The target is an ester cyclase from Alphaproteobacteria.

Target sequence: MSVESNRALALAYFPAFRDRDEEWWEVHIAPEFVRHDAGLDFPVVGPAGTRKLASVLHGGFSNIQYQIVQVVAEGDRVLVHLRQVATHSGEYGGTPATGTRTDIEVMDLFRIEGDKLVEHWALMDNLNLLKQIGAVKE

The binding site spans loop residues Pro31, Glu32, Phe33, Pro43, Val45 and Gly46, strand residues Val34, Arg111, Glu113, Val118 and Glu119, and helical residues Pro47, Ala48, Arg51 and Lys52.

The design is a helical minibinder of 73 residues.

Starting sequence: SLFESKEGEEIGKDLFELLEAARELARKKPTKETKKLAKDVGKLFNEFAENPNDKKRARERIAALEKELKKLS

Co-folded model of the target and the binder:
Amino acid sequence: MSVESNRALALAYFPAFRDRDEEWWEVHIAPEFVRHDAGLDFPVVGPAGTRKLASVLHGGFSNIQYQIVQVVAEGDRVLVHLRQVATHSGEYGGTPATGTRTDIEVMDLFRIEGDKLVEHWALMDNLNLLKQIGAVKE
Amino acid sequence: SLFESKEGEEIGKDLFELLEAARELARKKPTKETKKLAKDVGKLFNEFAENPNDKKRARERIAALEKELKKLS
Repeated sequence: MSVESNRALALAYFPAFRDRDEEWWEVHIAPEFVRHDAGLDFPVVGPAGTRKLASVLHGGFSNIQYQIVQVVAEGDRVLVHLRQVATHSGEYGGTPATGTRTDIEVMDLFRIEGDKLVEHWALMDNLNLLKQIGAVKE
Repeated sequence: SLFESKEGEEIGKDLFELLEAARELARKKPTKETKKLAKDVGKLFNEFAENPNDKKRARERIAALEKELKKLS
């Protein structure tokens, strides 16, 4: 597994998540995969956890777009720096839809084994997300 | 809540702790056996997350995987 193939696999996560590509998840997300995300109150394990997370995010947000800022890859690790842009079109975290455009910074670090994602550290700018949808005062 | 009941949440917690232990073992001692164990625990977690009503089978499989973890440790 080359650094270049690891880089490509990590980058492919984003359109797969945007499009809820369950076939891609079953192939490329390991059963033992864990997403570490302090902003979530449920574990994200394997393809099933990814499906649950996608349901939550797509339930609250539509027109989700990922804008890659930069990528750093070394060994079995890939760090993706990006923006997540979306429309707050459904209930999220107890906050009813506002129709507001959201735009937050995201840092995603992936660990890769073979053709599978096996570990993920996600750091999303949740404070600004909550401010943008009116759940937290500015 | 992921597992829809207090008992289901306890099983889910036990599974997650077992998964974390199995994944750590596979990192410390990366063999075919330790990697397979991590995958098997992950598969059980995914299965239970999809069907949290089969608690007896989940507990039986957890016990079996805990024995395998101890054997490989």

All structures and binding effects here are computed, not measured. Each round edits the best binder so far, called the template, and is compared with it.

## Round 1: Gly42Ile and Lys43Ile

What do Gly42Ile and Lys43Ile do in the binder's second helix? Gly42 grazes target Pro31 and Glu32, and Lys43 rests against that same proline.

Prediction: Binding is greatly reduced, and no reliable bound arrangement emerges. A branched side chain may not fit where glycine lies close to the target loop, though either edit could be responsible.

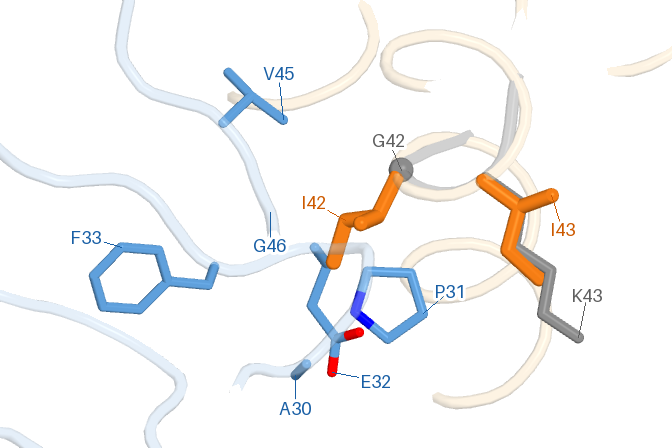
Gly42Ile and Lys43Ile overlaid on the template's pose near target Pro31 and Glu32, with old side chains gray, new ones orange and target residues blue. Throughout, dashed lines are the polar contacts of just the one model drawn; the text counts only contacts that most of the models share.

## Round 2: Glu20Arg

How does Glu20Arg, a charge reversal in the first helix, affect binding? Glu20 only brushes target Val34 and His36.

Prediction: Affinity falls sharply. Arg20 finds no lasting partner, and binder Arg23 stops packing against target Glu32. The new arginine may disturb its neighbour, but these small contact changes do not explain so large a loss.

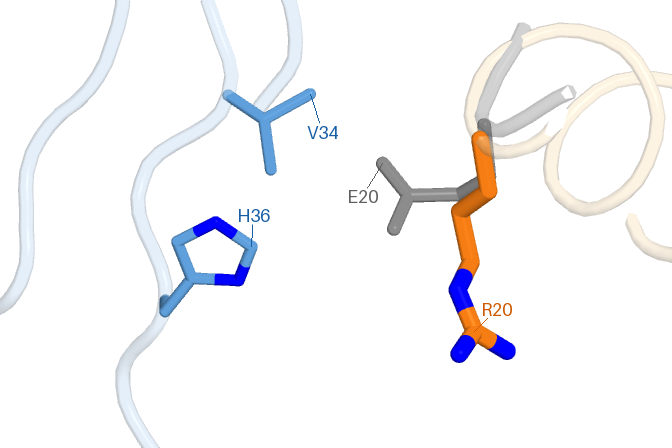
Glu20Arg beside target Val34 and His36.

## Round 3: Gly42Arg

What happens with Gly42Arg alone? The glycine sits at the edge of contact with target Pro31 and Glu32.

Prediction: The loss is large, with no dependable placement of the binder. Although arginine could in principle pair with target Glu32, there is probably too little room for it. Glycine's light contact may reflect a close approach that leaves no space for a side chain.

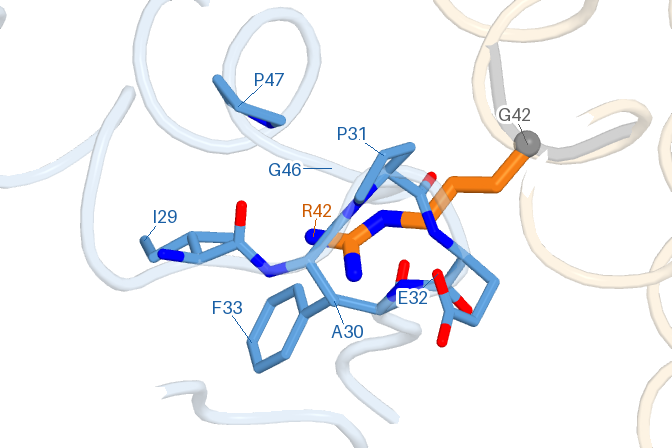
Gly42Arg overlaid on the template's pose near target Pro31, Glu32 and Phe33.

## Round 4: Arg23Glu

What follows from Arg23Glu in the first helix? Arg23 hydrogen-bonds to the backbone of target Glu32 and Val118, packs against Glu32, Val34 and Glu119, and forms a salt bridge with Glu119. It also lies near the target's positively charged Arg111.

Prediction: Binding is severely reduced, and the complex cannot be modelled with confidence. Glutamate cannot donate those hydrogen bonds and would face two acidic target residues, which likely outweighs any attraction to target Arg111.

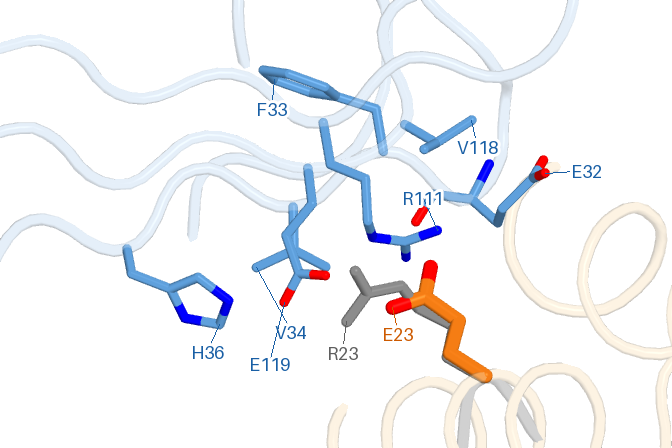
Arg23Glu overlaid on the template's pose among target Glu32, Val34, Arg111, Val118 and Glu119.

## Round 5: Glu50Asp

What is the effect of Glu50Asp, which shortens an acidic side chain in the second helix? Glu50 leans on target Ala48 and forms a salt bridge with target Arg51.

Prediction: Binding is improved, and this variant becomes the template. Asp50 keeps the salt bridge but no longer packs against target Ala48, while binder Arg27 loses its salt bridge to target Glu119. The shorter side chain may hold its charge in place with less flexibility, though the contacts alone do not account for the gain.

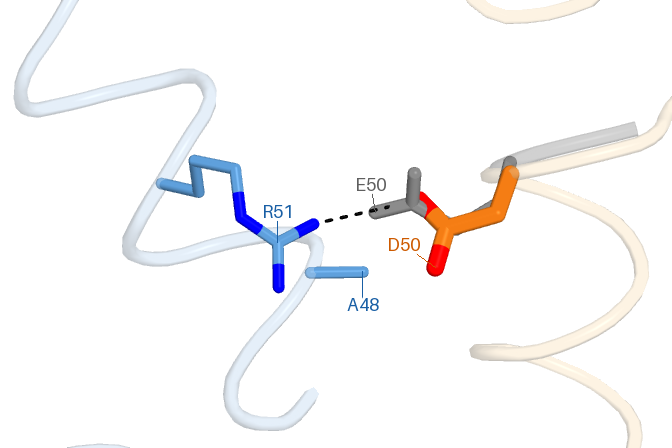
Glu50Asp with target Ala48 and Arg51.

## Round 6: Leu19Gly and Gly42Arg

How do Leu19Gly and Gly42Arg behave together? Leu19, in the first helix, packs against target Glu32 and Val45, while Gly42 just reaches target Pro31 and Glu32.

Prediction: Affinity drops steeply, and the binder has no convincing position on the target. Removing the leucine evidently does not make arginine acceptable at 42. Glycine also gives up hydrophobic packing and tends to weaken helices, but its cost is unclear because Gly42Arg alone already brings a large predicted loss.

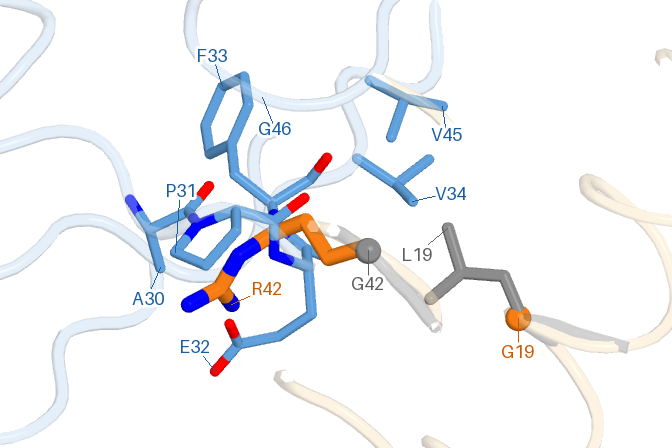
Leu19Gly and Gly42Arg overlaid on the template's pose near target Pro31, Glu32 and Val45.

## Round 7: Glu20Lys and Phe45Tyr

What comes of pairing Glu20Lys with Phe45Tyr? Glu20 skims target Val34 and His36. Phe45, in the second helix, lies against target Pro43 and Val45.

Prediction: Affinity rises, and both edits join Asp50 in the template. Tyr45 keeps the packing on target Val45 but not Pro43, and Lys20 has no steady target contact. Elsewhere, binder Lys39 now packs against target Glu32, and binder Asn46 stops packing against target Ala48.

The binder may sit slightly differently, but neither edit can take the credit alone. Since lysine is accommodated here, positive charge by itself seems unlikely to explain the result for Glu20Arg.

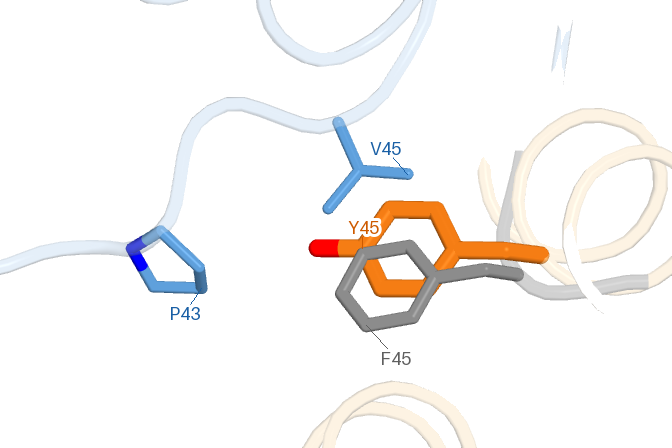
Phe45Tyr with target Pro43 and Val45.

## Round 8: Leu2Arg and Arg27Gln

Where do Leu2Arg and Arg27Gln lead? In this template, Leu2 in the N-terminal loop lightly touches target Ala48 and Lys52, and Arg27 in the first helix has no stable target partner.

Prediction: Binding is essentially unchanged, so the template stays. Arg2 hydrogen-bonds to the backbone of target Ala48 and packs against target Lys52, bringing two positive charges together. Gln27 grazes target Arg111 and Glu119, and binder Asn46 regains its packing on target Ala48. Repulsion may offset the added contacts, or these peripheral positions may simply matter little.

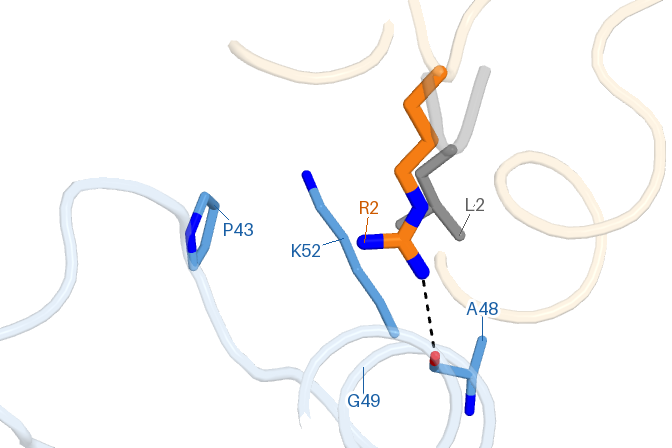
Leu2Arg near target Pro43, Ala48 and Lys52.

## Round 9: Phe16Trp and Gly42Asp

What do Phe16Trp and Gly42Asp bring? Phe16, in the first helix, covers target Pro43 and Val45, and Gly42 makes glancing contact with target Pro31 and Glu32.

Prediction: A large loss follows, leaving the binding arrangement uncertain. Aspartate would put both bulk and negative charge beside target Glu32, consistent with a lack of room at 42. Tryptophan might also crowd the hydrophobic patch, but its effect is not isolated.

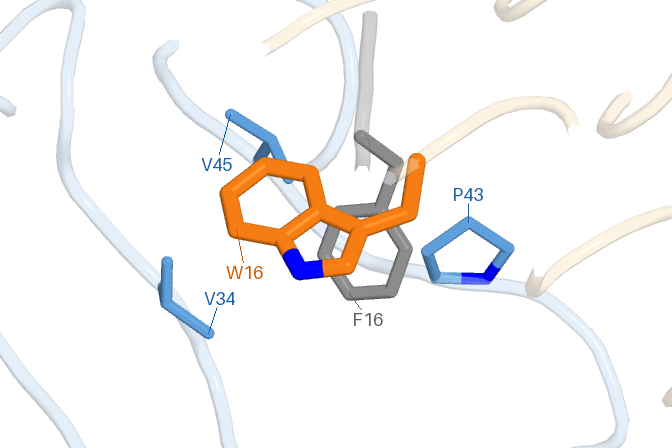
Phe16Trp with target Val34, Pro43 and Val45.

## Round 10: Lys43Tyr and Asn46His

How does the second helix respond to Lys43Tyr and Asn46His? Lys43 packs against target Pro31, and Asn46 hydrogen-bonds to the backbone of target Pro31 and Ala48.

Prediction: Binding is reduced. Tyr43 still rests on target Pro31, while His46 gives up both backbone bonds for a hydrogen bond to target Glu26 and packing against Pro47. That exchange is a plausible cause, since asparagine's compact amide can both donate and accept bonds to backbone, though the tyrosine may contribute.

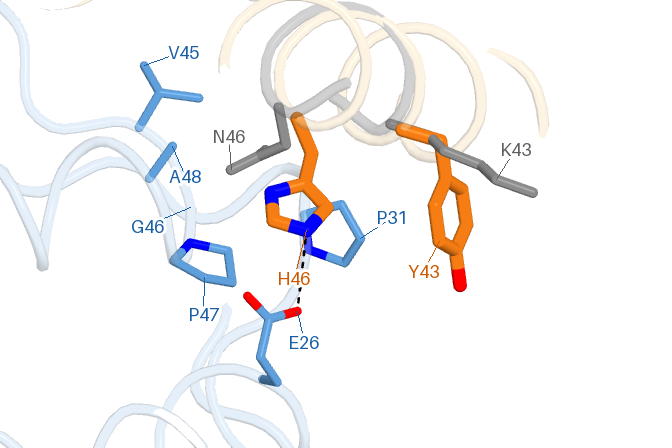
Lys43Tyr and Asn46His near target Glu26, Pro31, Pro47 and Ala48.

## Round 11: Glu60Lys and Arg61Lys

What do Glu60Lys and Arg61Lys do in the third helix? Neither original residue is in steady contact with the target.

Prediction: Affinity holds about level, and the edits are not kept. Neither lysine engages the target, so the added positive charge is probably too remote to matter.

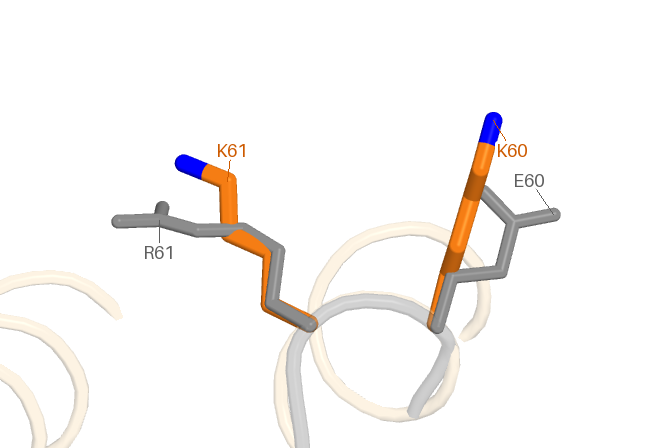
Glu60Lys and Arg61Lys, with no target residue close enough to draw.

## Round 12: Glu4Pro and Arg61Lys

What happens when Glu4Pro accompanies Arg61Lys? Glu4 in the N-terminal loop and Arg61 in the third helix both lack lasting target contacts.

Prediction: There is no appreciable change in binding, and the template stands. Both replacements remain off the interface. Proline restricts the backbone, which a terminal loop can probably accommodate.

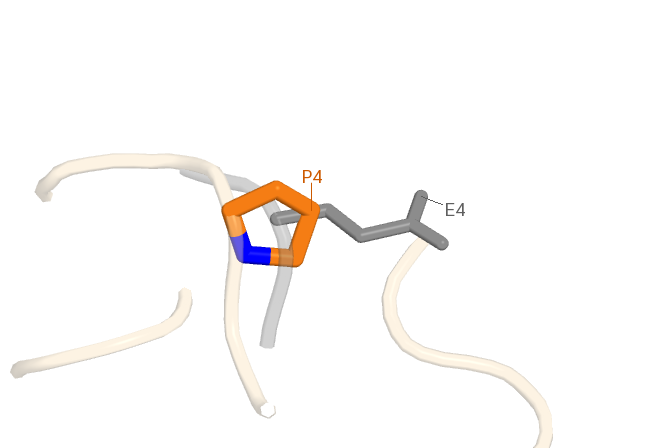
Glu4Pro, with no target residue within drawing range.

## Round 13: Tyr45Phe and Asn46Gln

How do Tyr45Phe and Asn46Gln fare? Tyr45 sits against target Val45, and Asn46 bonds to the backbone of target Pro31 and Ala48.

Prediction: Affinity falls a long way, and no trustworthy complex is obtained. Earlier templates accommodate Phe45, so suspicion rests mainly on glutamine, whose extra carbon may carry the amide past its backbone partners. The paired edits leave that unproven.

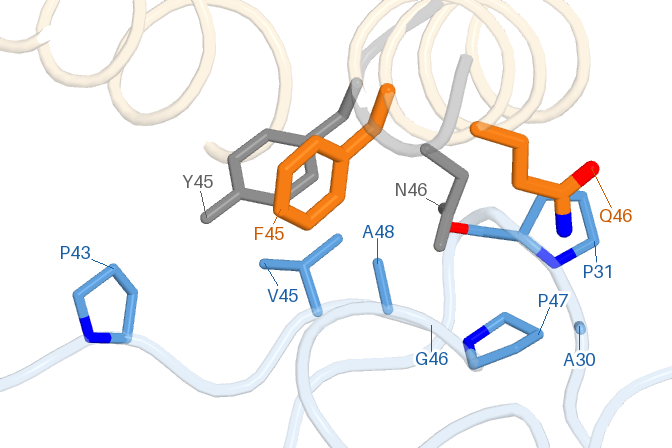
Tyr45Phe and Asn46Gln overlaid on the template's pose near target Pro31, Val45 and Ala48.

## Round 14: Glu60Lys

What does Glu60Lys do by itself? Glu60, in the third helix, has no regular partner on the target.

Prediction: Binding stays much the same, and the edit is set aside. Lys60 also makes no steady contact, supporting the idea that the interface is insensitive to charge here.

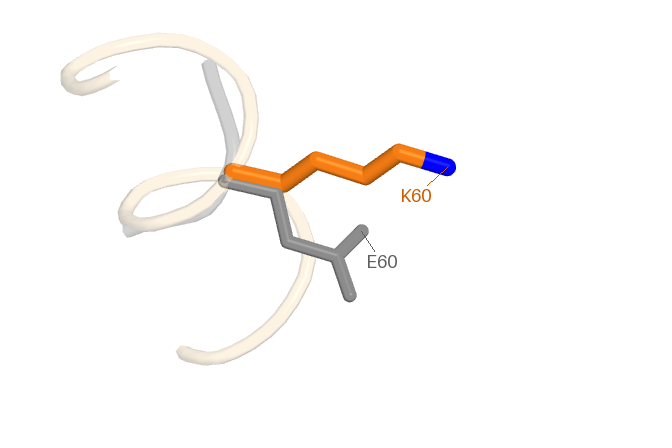
Glu60Lys, with no target residue near enough to show.

## Round 15: Lys55Phe

What is the effect of Lys55Phe, which trades a charge for an aromatic ring in the third helix? Lys55 does not consistently touch the target.

Prediction: Neither a gain nor a loss is evident, so Lys55 remains. The ring finds no target surface to pack against, which likely explains why its hydrophobicity adds nothing.

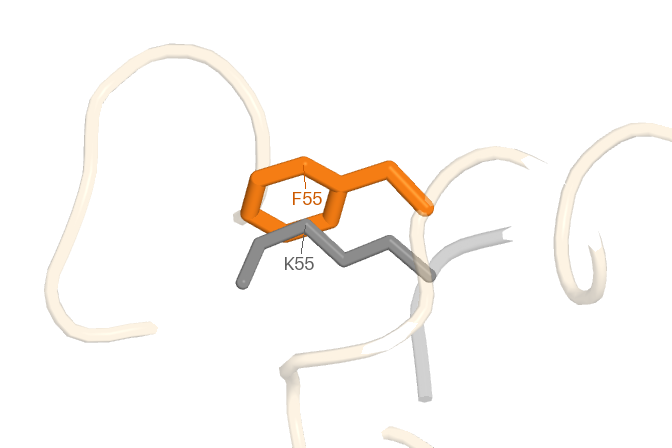
Lys55Phe, with no target residue close enough to appear.

## Round 16: Tyr45Leu and Ala49Phe

What follows from Tyr45Leu and Ala49Phe, a turn apart in the second helix? Tyr45 packs against target Val45, while Ala49 brushes target Ala48.

Prediction: Binding is strongly reduced, with the binder's placement unresolved. Leucine may cover target Val45 less well than a ring, and phenylalanine may collide with the target helix around Ala48. Either or both could be at work.

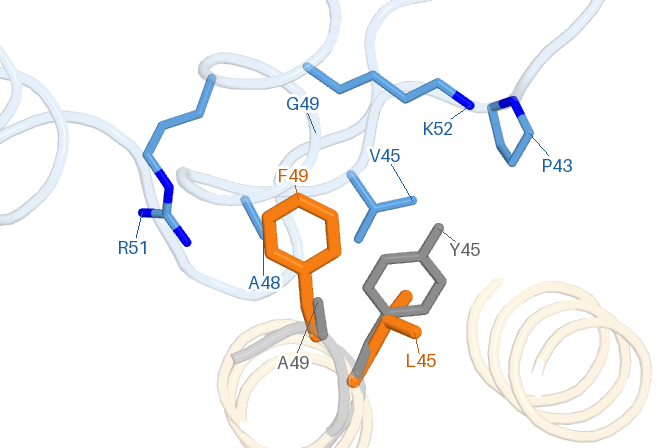
Tyr45Leu and Ala49Phe overlaid on the template's pose near target Val45, Ala48, Arg51 and Lys52.

## Round 17: Glu4Pro

How does Glu4Pro behave alone? Glu4, in the N-terminal loop, has no sustained contact with the target.

Prediction: Affinity is effectively unchanged, and the template keeps its glutamate. Pro4 also stays off the interface, suggesting that stiffening this loop has little bearing on the site.

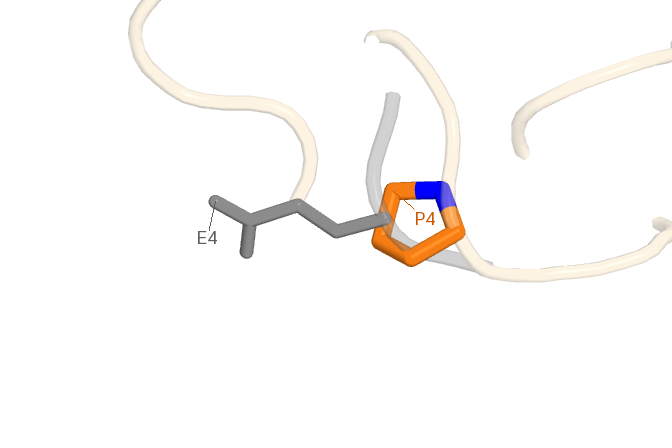
Glu4Pro, shown with no target residue nearby.

## The resulting design

The best design overall is the round 7 template, carrying Glu20Lys, Phe45Tyr and Glu50Asp. Its predicted binding is improved over the start, and its interface is modelled with confidence.

Final sequence: SLFESKEGEEIGKDLFELLKAARELARKKPTKETKKLAKDVGKLYNEFADNPNDKKRARERIAALEKELKKLS

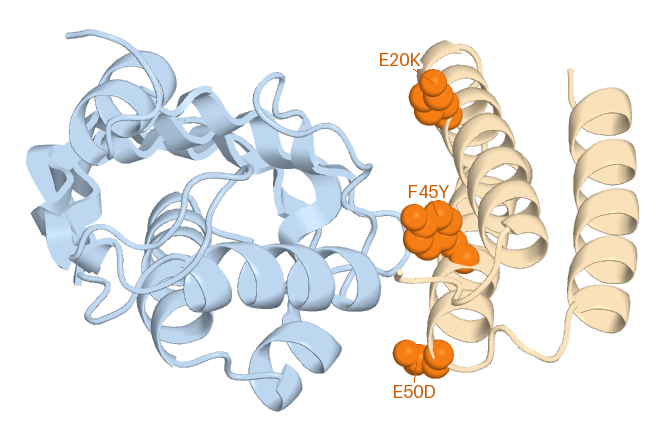
The whole final complex, with the target pale blue, the binder pale orange and side chains that differ from the start as orange spheres.

## What this target wants

The predictions favor a hydrophobic patch flanked by well-placed polar groups. Binder Phe16, Leu19 and Tyr45 gather on target Val45, with Phe16 also covering Pro43. An aromatic ring at 45 is common to every template, although none of these three positions is tested alone.

Among the polar contacts, the clearest preference is for Arg23, which bonds to the backbone of target Glu32 and Val118 and pairs with Glu119. Position 46 appears to need asparagine's short amide for the backbone of target Pro31 and Ala48, and position 50 favors aspartate over glutamate opposite target Arg51. Binder Lys39 adds a salt bridge to target Glu32, and Lys43 packs against target Pro31.

The predictions favor keeping glycine at 42, since every variant with a side chain there fares far worse. They also argue against glutamate at 23 and arginine at 20 and, less certainly, against larger residues at 16, 46 and 49. The edits tried in the binder's N-terminal loop and third helix offer no predicted gain.